The starting design was a 121-residue nanobody directed at a Rhodobacterales protein annotated as an ancillary SecYEG translocon subunit/cell division coordinator CpoB TPR domain-containing protein. Every structure here, and every verdict on whether binding rose, fell or held, was computed rather than measured.

Target: MSDTDSFIEEVTEEVRRDRLFRLMRRYGWIAILAILLLVGGAAWNEWRKAQARATAQDFGDSILSALSAEDRAARATALANVDAPNPEAAAVVDLLAAAEGADQDPEAAAARLLDIADRDATLSVYRQIATLKAVTLPGSGLSVEDRRTRLEGMVSEGGVVRLLAEEQLALLALETGDRAGALEALTRIAVDAEATAGLRRRVTQVIVALGEEPPDTPMADPDTATVLQ

Starting binder, numbered sequentially rather than by an antibody scheme: QVQLVESGGGSVQAGGSLRLSCAASGYTDSILIIAWFRQAPGKGDERVAVIYKKIGSTNYADSVKGRFTISQDNAKNTVYLQMNSLKPEDTALYYCASVGRGVYDPNGYNWGQGTQVTVSS

The predicted pose of the binder on its target:
């Protein structure tokens, strides 16, 4: 019980090792390839995360650098040169640039805002903000008809900005001397169930300033209601 | 942004006159109307007069009609309230308010700080 069992066991073990080595040599490149794919996939994923963080940091640093310029015109120019990593970031930069340039060149600021407003790739809220800012900007060069058309388009779109666009249409009516049309529109906004307290307060202030009594507004801010009595 | 500064308040005897000024600065081209309000002690605010800056139309509260006149000087960006035949009940804090374009700008709806008017018997 003895050397034969040990020999058989030794030979068996050595034969198993040889077969295992041949199997590893034959399939070992698959194991190595699988490890390389796993490591490469993980490294690629970490590289993509690092690039995304670096891009966001570079974008933030570019905005801060642009905003450090000495005057508004220089800031507007610097912001126009910031590289944005996506359409939403581009919209934010362009809104900032338009705000900084509006005093010096309101026509250029309005054109930039309308360019944002016409971007299909930009979220609708940024497009709508850009439209509102363009149509309300003094000295923009936009005609009454152009402003009306854009505001009516926003009303037709509906959503959270519908009543804001209706408010601006009412103010456009005031600009053109249509007091009756403005009061009718403002009164409709004041009783609209979707009107925010802030919007309802603003339109009520205009109705009172025009010399009329506003409709009953049960959600009116007590401080604002006291001021407007 | 629009800023409004009132001036011309003070004390006067009944039957006297005062002229209030509302000076606007900033984005004054955005202003559509300017209104004068008053707040008497213990009372709510009353809109006294309004002017539509683009067309020059005016409107007055019945309590002051015929005694008060609102006018504008666009060269100075200033709106005036000429108050004649003053009565003790005209005693109030007088302030102006502007309405203009600007959904995202407090300059759309602006108030001055006010100027005190006191009318003695």
């Amino acid at each position: 019980m003895s050397d034969t069992d040990s020999f058989i066991e030794e030979v068996t073990e050595e034969v198993r090792r040889d077969r295992l080595f041949r199997l590893m040599r034959r399939y070992g490149w698959i194991a190595i390839l699988a490890i390389l794919l796993l490591v490469g996939g993980a490294a690629w994923n970490e590289w993509r995360k690092a690039q995304a963080r670096a891009t966001a940091q570079d974008f933030g640093d570019s905005i801060l650098s642009a905003l450090s310029a000495e005057d508004r015109a220089a800031r507007a120019t610097a912001l126009a040169n910031v590289d944005a990593p996506n359409p939403e970031a581009a919209a934010v930069v362009d809104l900032l640039a338009a705000a900084e340039g509006a005093d010096q060149d309101p026509e250029a600021a309005a054109a930039r805002l309308l360019d944002i407003a016409d971007r299909d790739a930009t979220l609708s809220v940024y497009r709508q903000i850009a439209t509102l800012k363009a149509v309300t900007l003094p000295g923009s060069g936009l005609s009454v008809e152009d402003r009306r058309t854009r505001l009516e388009g926003m009303v037709s779109e509906g959503g959270v900005v519908r009543l804001l666009a209706e408010e601006q249409l009412a103010l456009l009516a005031l600009e053109t001397g249509d007091r009756a049309g403005a009061l009718e529109a403002l009164t409709r906004i004041a009783v609209d169930a979707e009107a925010t307290a802030g919007l309802r307060r603003r339109v009520t202030q205009v109705i009172v300033a025009l010399g009329e009594e506003p409709p009953d507004t049960p959600m009116a801010d007590p401080d604002t209601a006291t001021v407007l009595q | 942004q629009v800023q409004l500064v009132e001036s011309g308040g003070g004390s006067v005897q009944a039957g006297g006159s005062l002229r209030l000024s509302c000076a606007a600065s900033g984005y004054t081209d955005s202003i559509l109307i300017i209104a004068w309000f008053r707040q008497a002690p213990g009372k709510g605010d009353e809109r006294v007069a309004v002017i539509y800056k683009k067309i020059g139309s005016t409107n007055y509260a019945d309590s002051v009609k015929g005694r008060f006149t609102i006018s504008q000087d666009n060269a100075k960006n200033t709106v005036y309230l000429q108050m004649n035949s003053l009565k003790p009940e005209d005693t109030a804090l007088y302030y102006c308010a502007s309405v203009g374009r600007g959904v995202y700008d407090p300059n759309g709806y602006n108030w001055g700080q006010g100027t005190q008017v006191t009318v003695s018997s």

The binder lay across a mostly helical surface. Its CDR1 residue Leu32 rested on target Leu171 and Glu175, while Tyr52 in CDR2 met Leu174, Arg179 and Leu210. Binder Ile33, Ala35, Val99 and the framework residues Phe37 and Arg47 covered the target stretch from Val206 to Gly211. From CDR3, Arg101 formed a salt bridge with target Glu175.

The first variant, N59F, replaced a CDR2 asparagine that grazed target Leu210. After this edit, the binder was predicted to bind far more loosely. It could not be placed reliably on the target, perhaps because the ring was too bulky for this edge of the site.

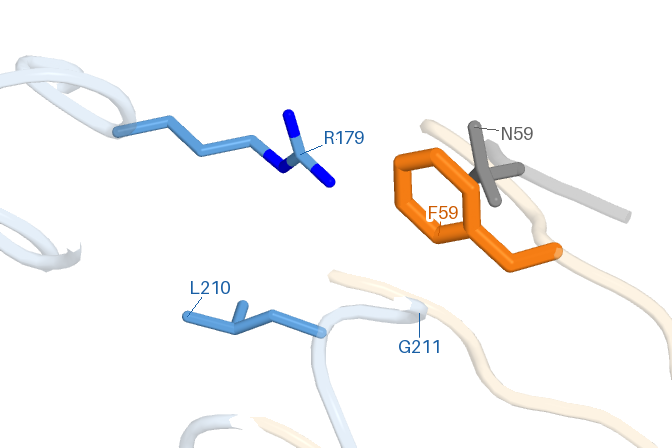
N59F near target Arg179, Leu210 and Gly211, with the old side chain gray, the new one orange and target residues blue. Each close-up shows one of several predicted models, with close polar atoms joined by dashes; some don't hold up in repeat predictions, and the text doesn't count them.

S30F/Y104L changed Ser30 in CDR1, which brushed target Pro138, and Tyr104 in CDR3, which lay against Leu132. The predicted consequence was a gain, and both edits were kept. Phe30 settled against Pro138, while Leu104 found no lasting partner. An aromatic ring suits a proline's nonpolar face, though this variant could not apportion the credit.

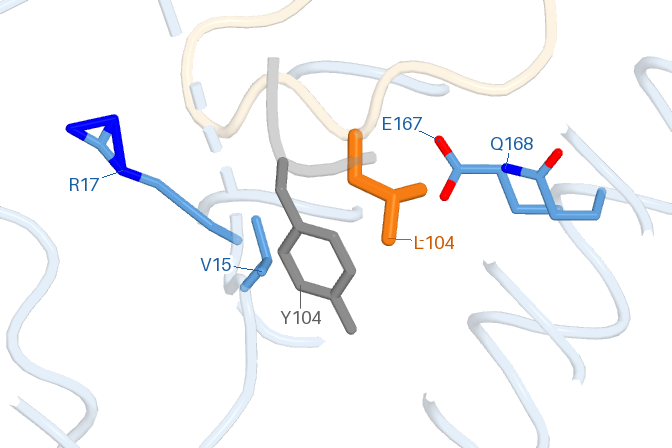
Y104L with target Val15, Arg17, Glu167 and Gln168, the old binder overlaid on the new pose.

G26F/N59S altered Gly26, a CDR1 residue clear of the target, and Asn59 beside target Leu210. The pair greatly weakened predicted binding and was dropped. No dependable complex emerged. Position 59 may have needed asparagine specifically, but replacing the glycine could also have disturbed CDR1.

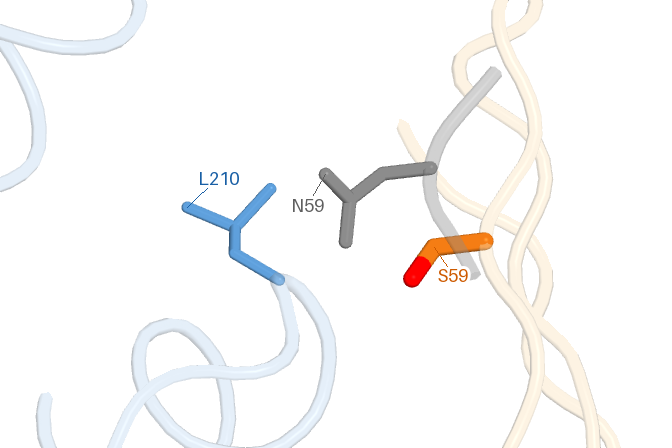
N59S beside target Leu210.

G26L/Y27G/P106W/N107Y changed CDR1 and CDR3 residues that had no persistent hold on the target. Afterwards the binder was expected to bind much as before, and the edits were not retained. The replacements also stayed off the target, so the added aromatic surface apparently went unused.

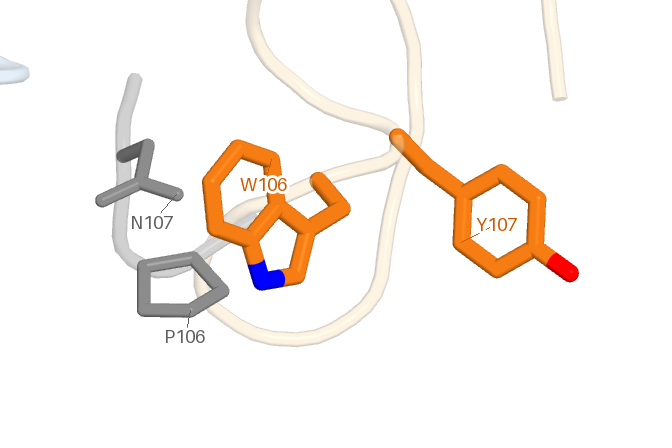
P106W/N107Y overlaid on the old binder, with no target residue close enough to draw.

D105G removed a CDR3 aspartate that lightly touched target Arg202. The computed result was a large loss, so Asp105 stayed. The variant had no credible binding position. So faint a contact hardly explained this, and glycine may instead have loosened a loop that needed support in this background.

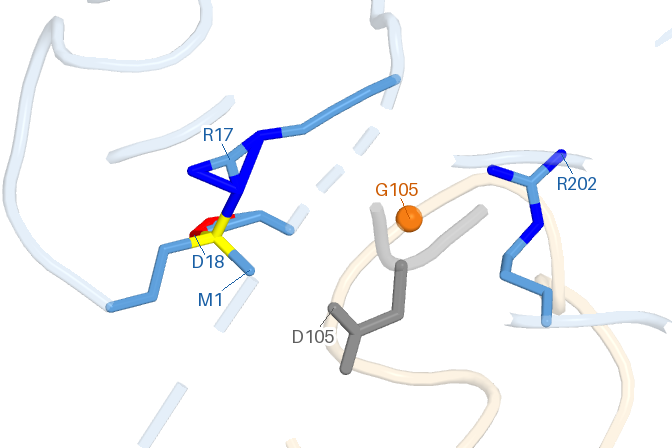
D105G laid onto the earlier pose, with target Met1, Arg17, Asp18 and Arg202.

L104Y restored tyrosine where Leu104 had no regular partner. It weakened predicted binding and was set aside. The ring only skimmed target Lys133, Thr136 and Leu137. The reversal suggested that leucine had contributed to the earlier gain, although its contacts did not show how.

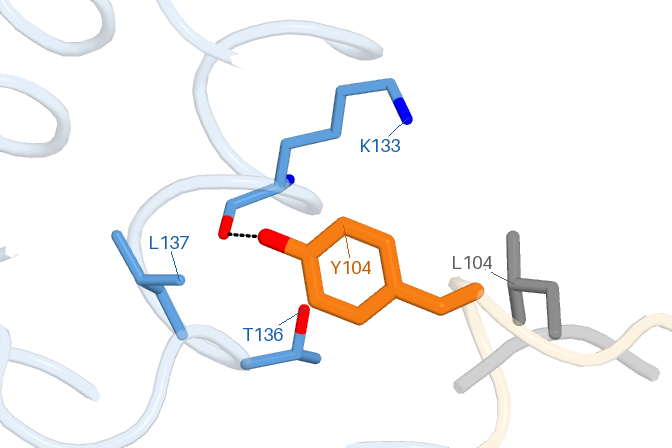
L104Y with target Lys133, Thr136 and Leu137, the old binder overlaid on the new pose.

R101I/P106H replaced Arg101, which paired with target Glu175 but sat near the like-charged Arg147, and Pro106, which made no contact. With these edits the binder was expected to bind much more loosely, and neither was kept. Its placement became uncertain. Isoleucine could offer Glu175 no polar partner, a plausible cause, though His106 may have shared the blame.

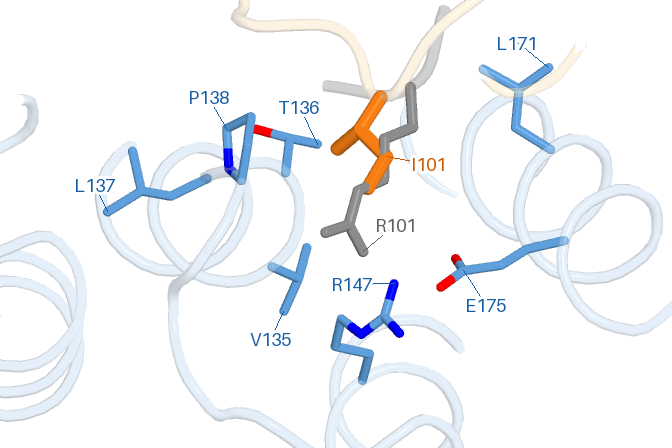
R101I among target Thr136, Arg147, Leu171 and Glu175.

P106N changed that same proline alone. The modelled effect was a gain, making this the best design so far. Asn106 stayed off the target too, so contacts gave no explanation; releasing proline's backbone constraint may have let CDR3 sit better.

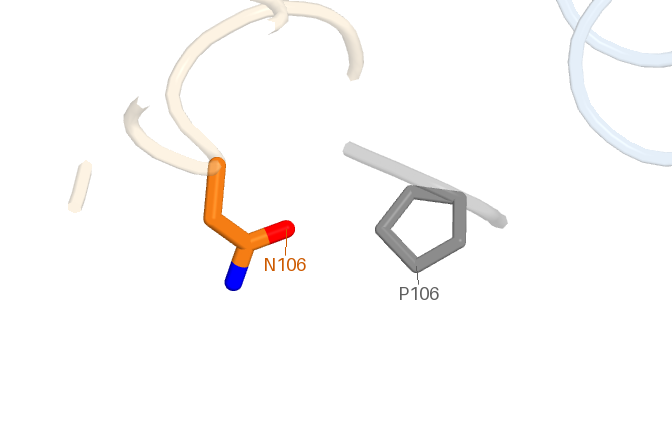
P106N overlaid on the old binder, with no target residue near enough to show.

R101Y exchanged the arginine that touched target Thr136, bridged to Glu175 and lay near Arg147. It strengthened predicted binding and was carried forward. Tyr101 rested against Thr136, Leu171 and Glu175, and hydrogen-bonded to Glu175. The pose shifted, bringing binder Ile55 onto target Gly177 and breaking binder Lys54's salt bridge to Glu175. Tyrosine probably relieved the repulsion from Arg147 while still giving the glutamate a partner.

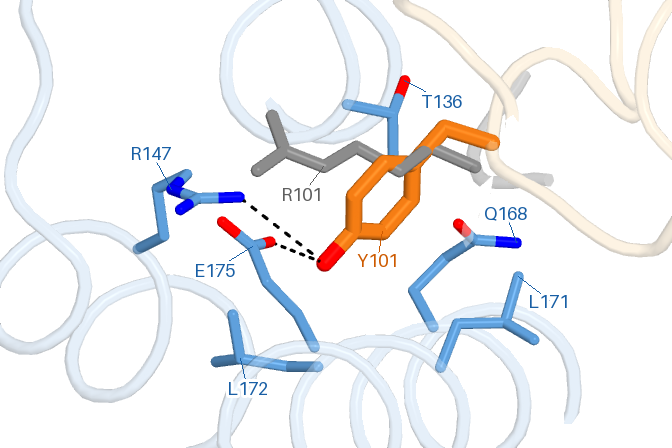
R101Y with target Thr136, Arg147, Leu171 and Glu175, the old binder overlaid on the new pose.

Y101F removed only the hydroxyl that bonded to target Glu175. After this edit, the binder was predicted to bind more loosely, so tyrosine remained. Phe101 kept the ring contacts and added target Leu172, while binder Lys54 regained its salt bridge and Ile55 left Gly177. Ring contact alone apparently could not replace the hydrogen bond.

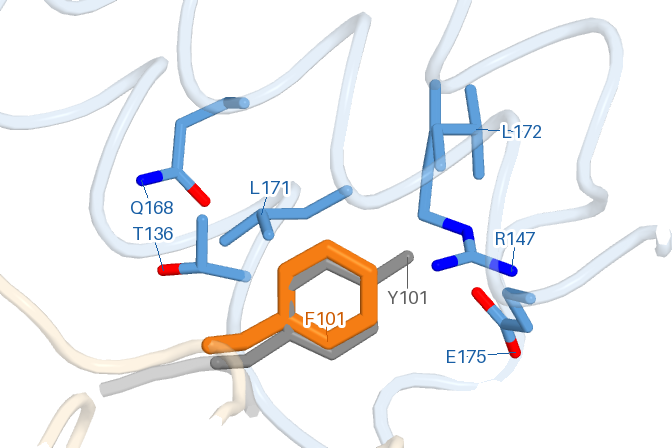
Y101F among target Thr136, Leu171, Leu172 and Glu175.

G102A/L104Y changed Gly102, which was free of the target, and Leu104, which by then leaned on target Leu132. The prediction showed no real difference, and the pair was not adopted. In a shifted pose, Ala102 touched nothing consistently, while Tyr104 met Lys133 and Leu137 and hydrogen-bonded to the Lys133 backbone. Binder Val103 moved from Arg202 to Leu132 and Lys133, and Asp105 lost a salt bridge to Lys133, so gains and losses may have cancelled.

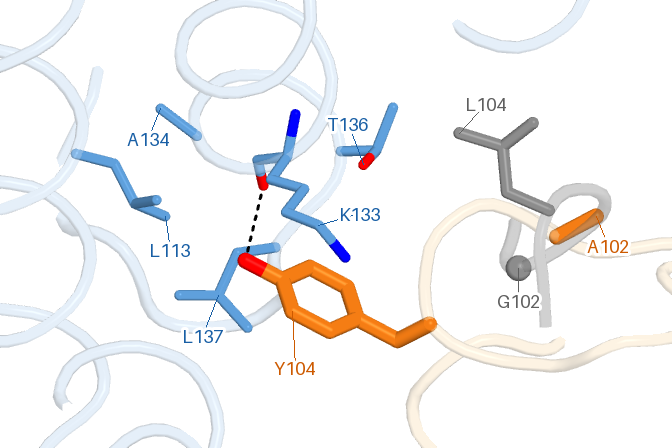
G102A/L104Y with target Lys133, Thr136 and Leu137, the old binder overlaid on the new pose.

Y27K/I55A/L104Y/Y109Q spanned all three CDRs. Tyr27 had hydrogen-bonded to target Asp103, Ile55 had rested on Gly177 and Leu104 on Leu132, and Tyr109 had bonded to Glu167 while lying against Arg202 and Val206. The combination strengthened predicted binding and became the best design so far. Lys27 formed a salt bridge with Asp103, Ala55 only brushed Glu175 to Gly177, Tyr104 reached Leu164, and Gln109 bonded to the Arg202 backbone. As the pose moved, binder Leu32 and Ile33 closed on target Leu174, though Ile33 left Leu210 and Tyr52 lost its hydrogen bond to Arg179. The new charge pairing and nonpolar fit may both have helped, but no edit could be credited alone.

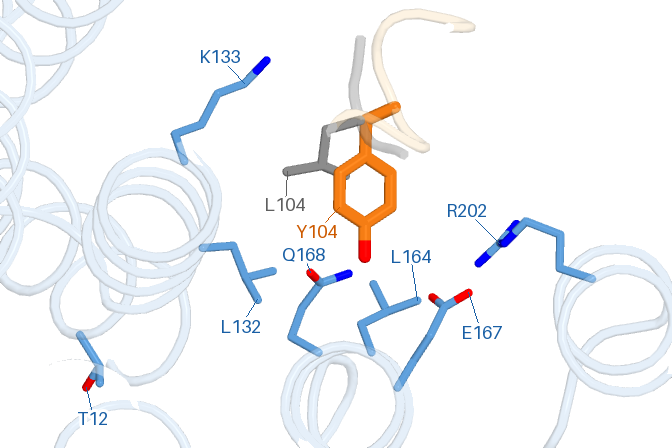
L104Y with target Leu132, Leu164, Glu167 and Arg202.

S57V/V99I/Y101M/D105E altered Ser57 at the fringe of target Gly177, Val99 on Val206, Tyr101, now hydrogen-bonded to both Arg147 and Glu175, and Asp105, paired with Lys133. The computed outcome was a loss, and the set was discarded. Ile99 kept Val206, but Val57 and Glu105 had no stable partners, and Met101 lay against Thr136 and Pro138 without hydrogen bonds. Binder Lys54 paired with Glu175, while Leu32 and Ile33 left Leu174. Losing the hydroxyl was a likely contributor, given Y101F.

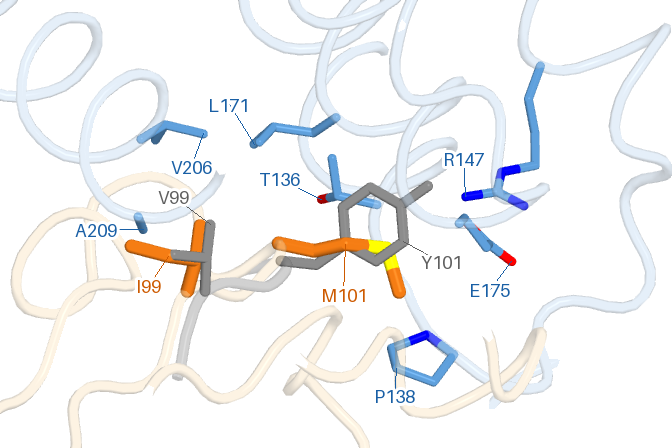
V99I and Y101M with target Thr136, Pro138, Arg147, Glu175 and Val206.

L32D put an acid in place of the leucine nestled against target Leu171, Leu174 and Glu175. The binder was then predicted to bind far more loosely, and Leu32 stayed. No trustworthy pose remained, probably because aspartate brought charge into a leucine patch and faced another acid.

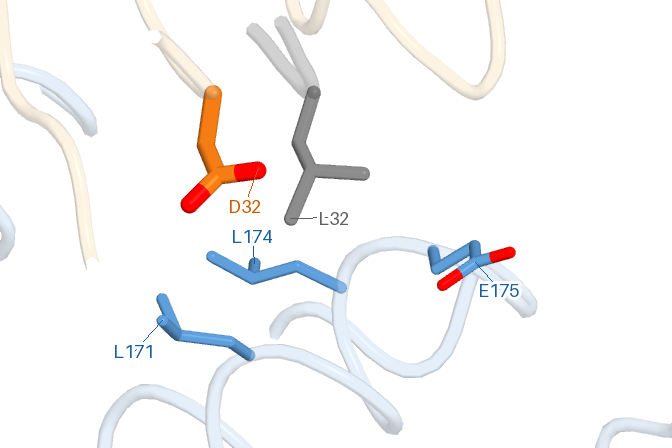
L32D beside target Leu171, Leu174 and Glu175.

L32R tried the opposite charge against the same target residues. This too greatly weakened predicted binding and was rejected. The complex again could not be modelled convincingly, even with Glu175 available as a partner. Failure with both charges suggested that the spot needed a compact, nonpolar side chain.

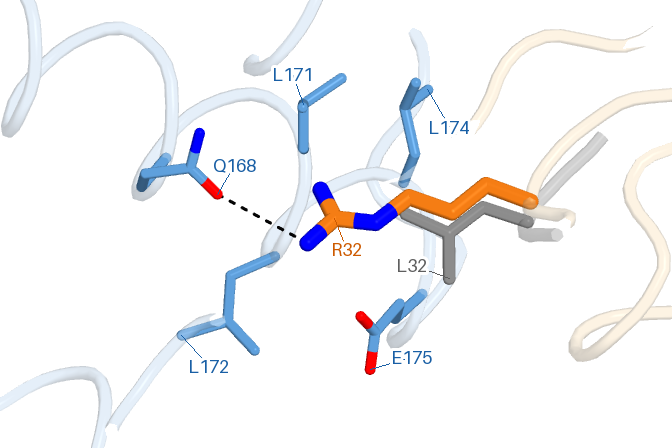
L32R among target Gln168, Leu171, Leu174 and Glu175.

D105G was then revisited, with Asp105 now salt-bridged to target Lys133. This time the binder was predicted to bind about as before, and the edit was not kept. Gly105 grazed Arg202, the pose shifted, and binder Lys27 lost its bridge to Asp103. Neither salt bridge seemed essential here; perhaps the intervening edits had made the interface less dependent on this part of CDR3.

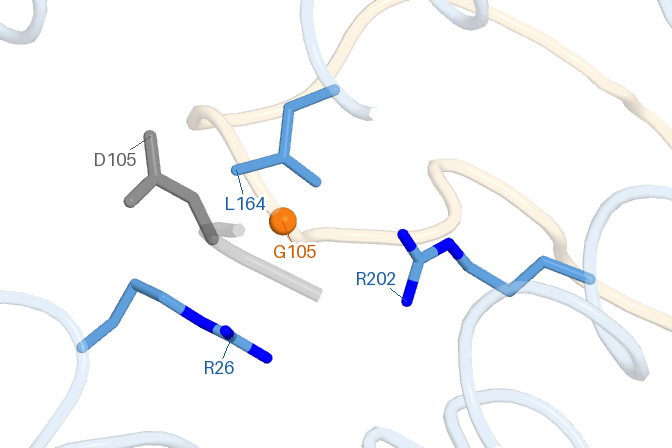
D105G with target Arg26, Leu164 and Arg202, the old binder overlaid on the new pose.

The best design overall carried Y27K/S30F/I55A/R101Y/P106N/Y109Q, with position 104 back at its original tyrosine. It was predicted to bind far better than the start, through a confidently modelled interface.

Final binder: QVQLVESGGGSVQAGGSLRLSCAASGKTDFILIIAWFRQAPGKGDERVAVIYKKAGSTNYADSVKGRFTISQDNAKNTVYLQMNSLKPEDTALYYCASVGYGVYDNNGQNWGQGTQVTVSS

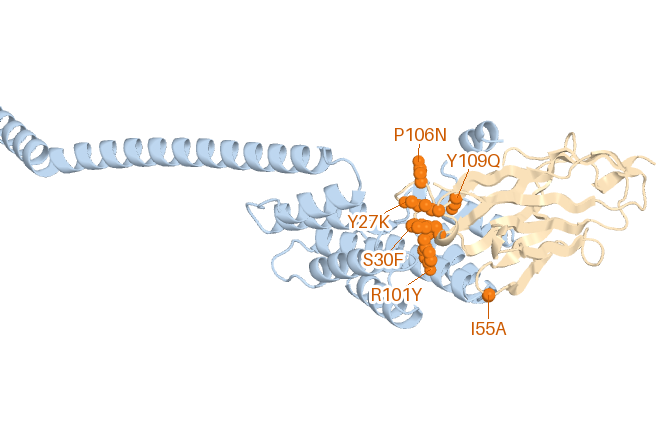
The final complex, with the target pale blue, the binder pale orange and side chains differing from the start as orange spheres.

For this target, the predictions favored a nonpolar core: binder Leu32 and Ile33 on the patch formed by target Leu171 and Leu174, with Tyr52 alongside and Ala35, Phe37 and Val99 covering the helix from Val206 to Ala209. Position 101 did best with tyrosine, whose ring covered Thr136 and Leu171 while its neutral hydroxyl served both Arg147 and Glu175. Asparagine was preferred to proline at 106. Phe30 on target Pro138, Lys27 near Asp103 and Gln109 at Arg202 belonged to favored combinations but were never tested alone, and the preferences at 104 and 105 depended on the surrounding sequence. The predictions argued against charge at 32, purely nonpolar side chains at 101 and replacing Asn59, especially with a bulky ring.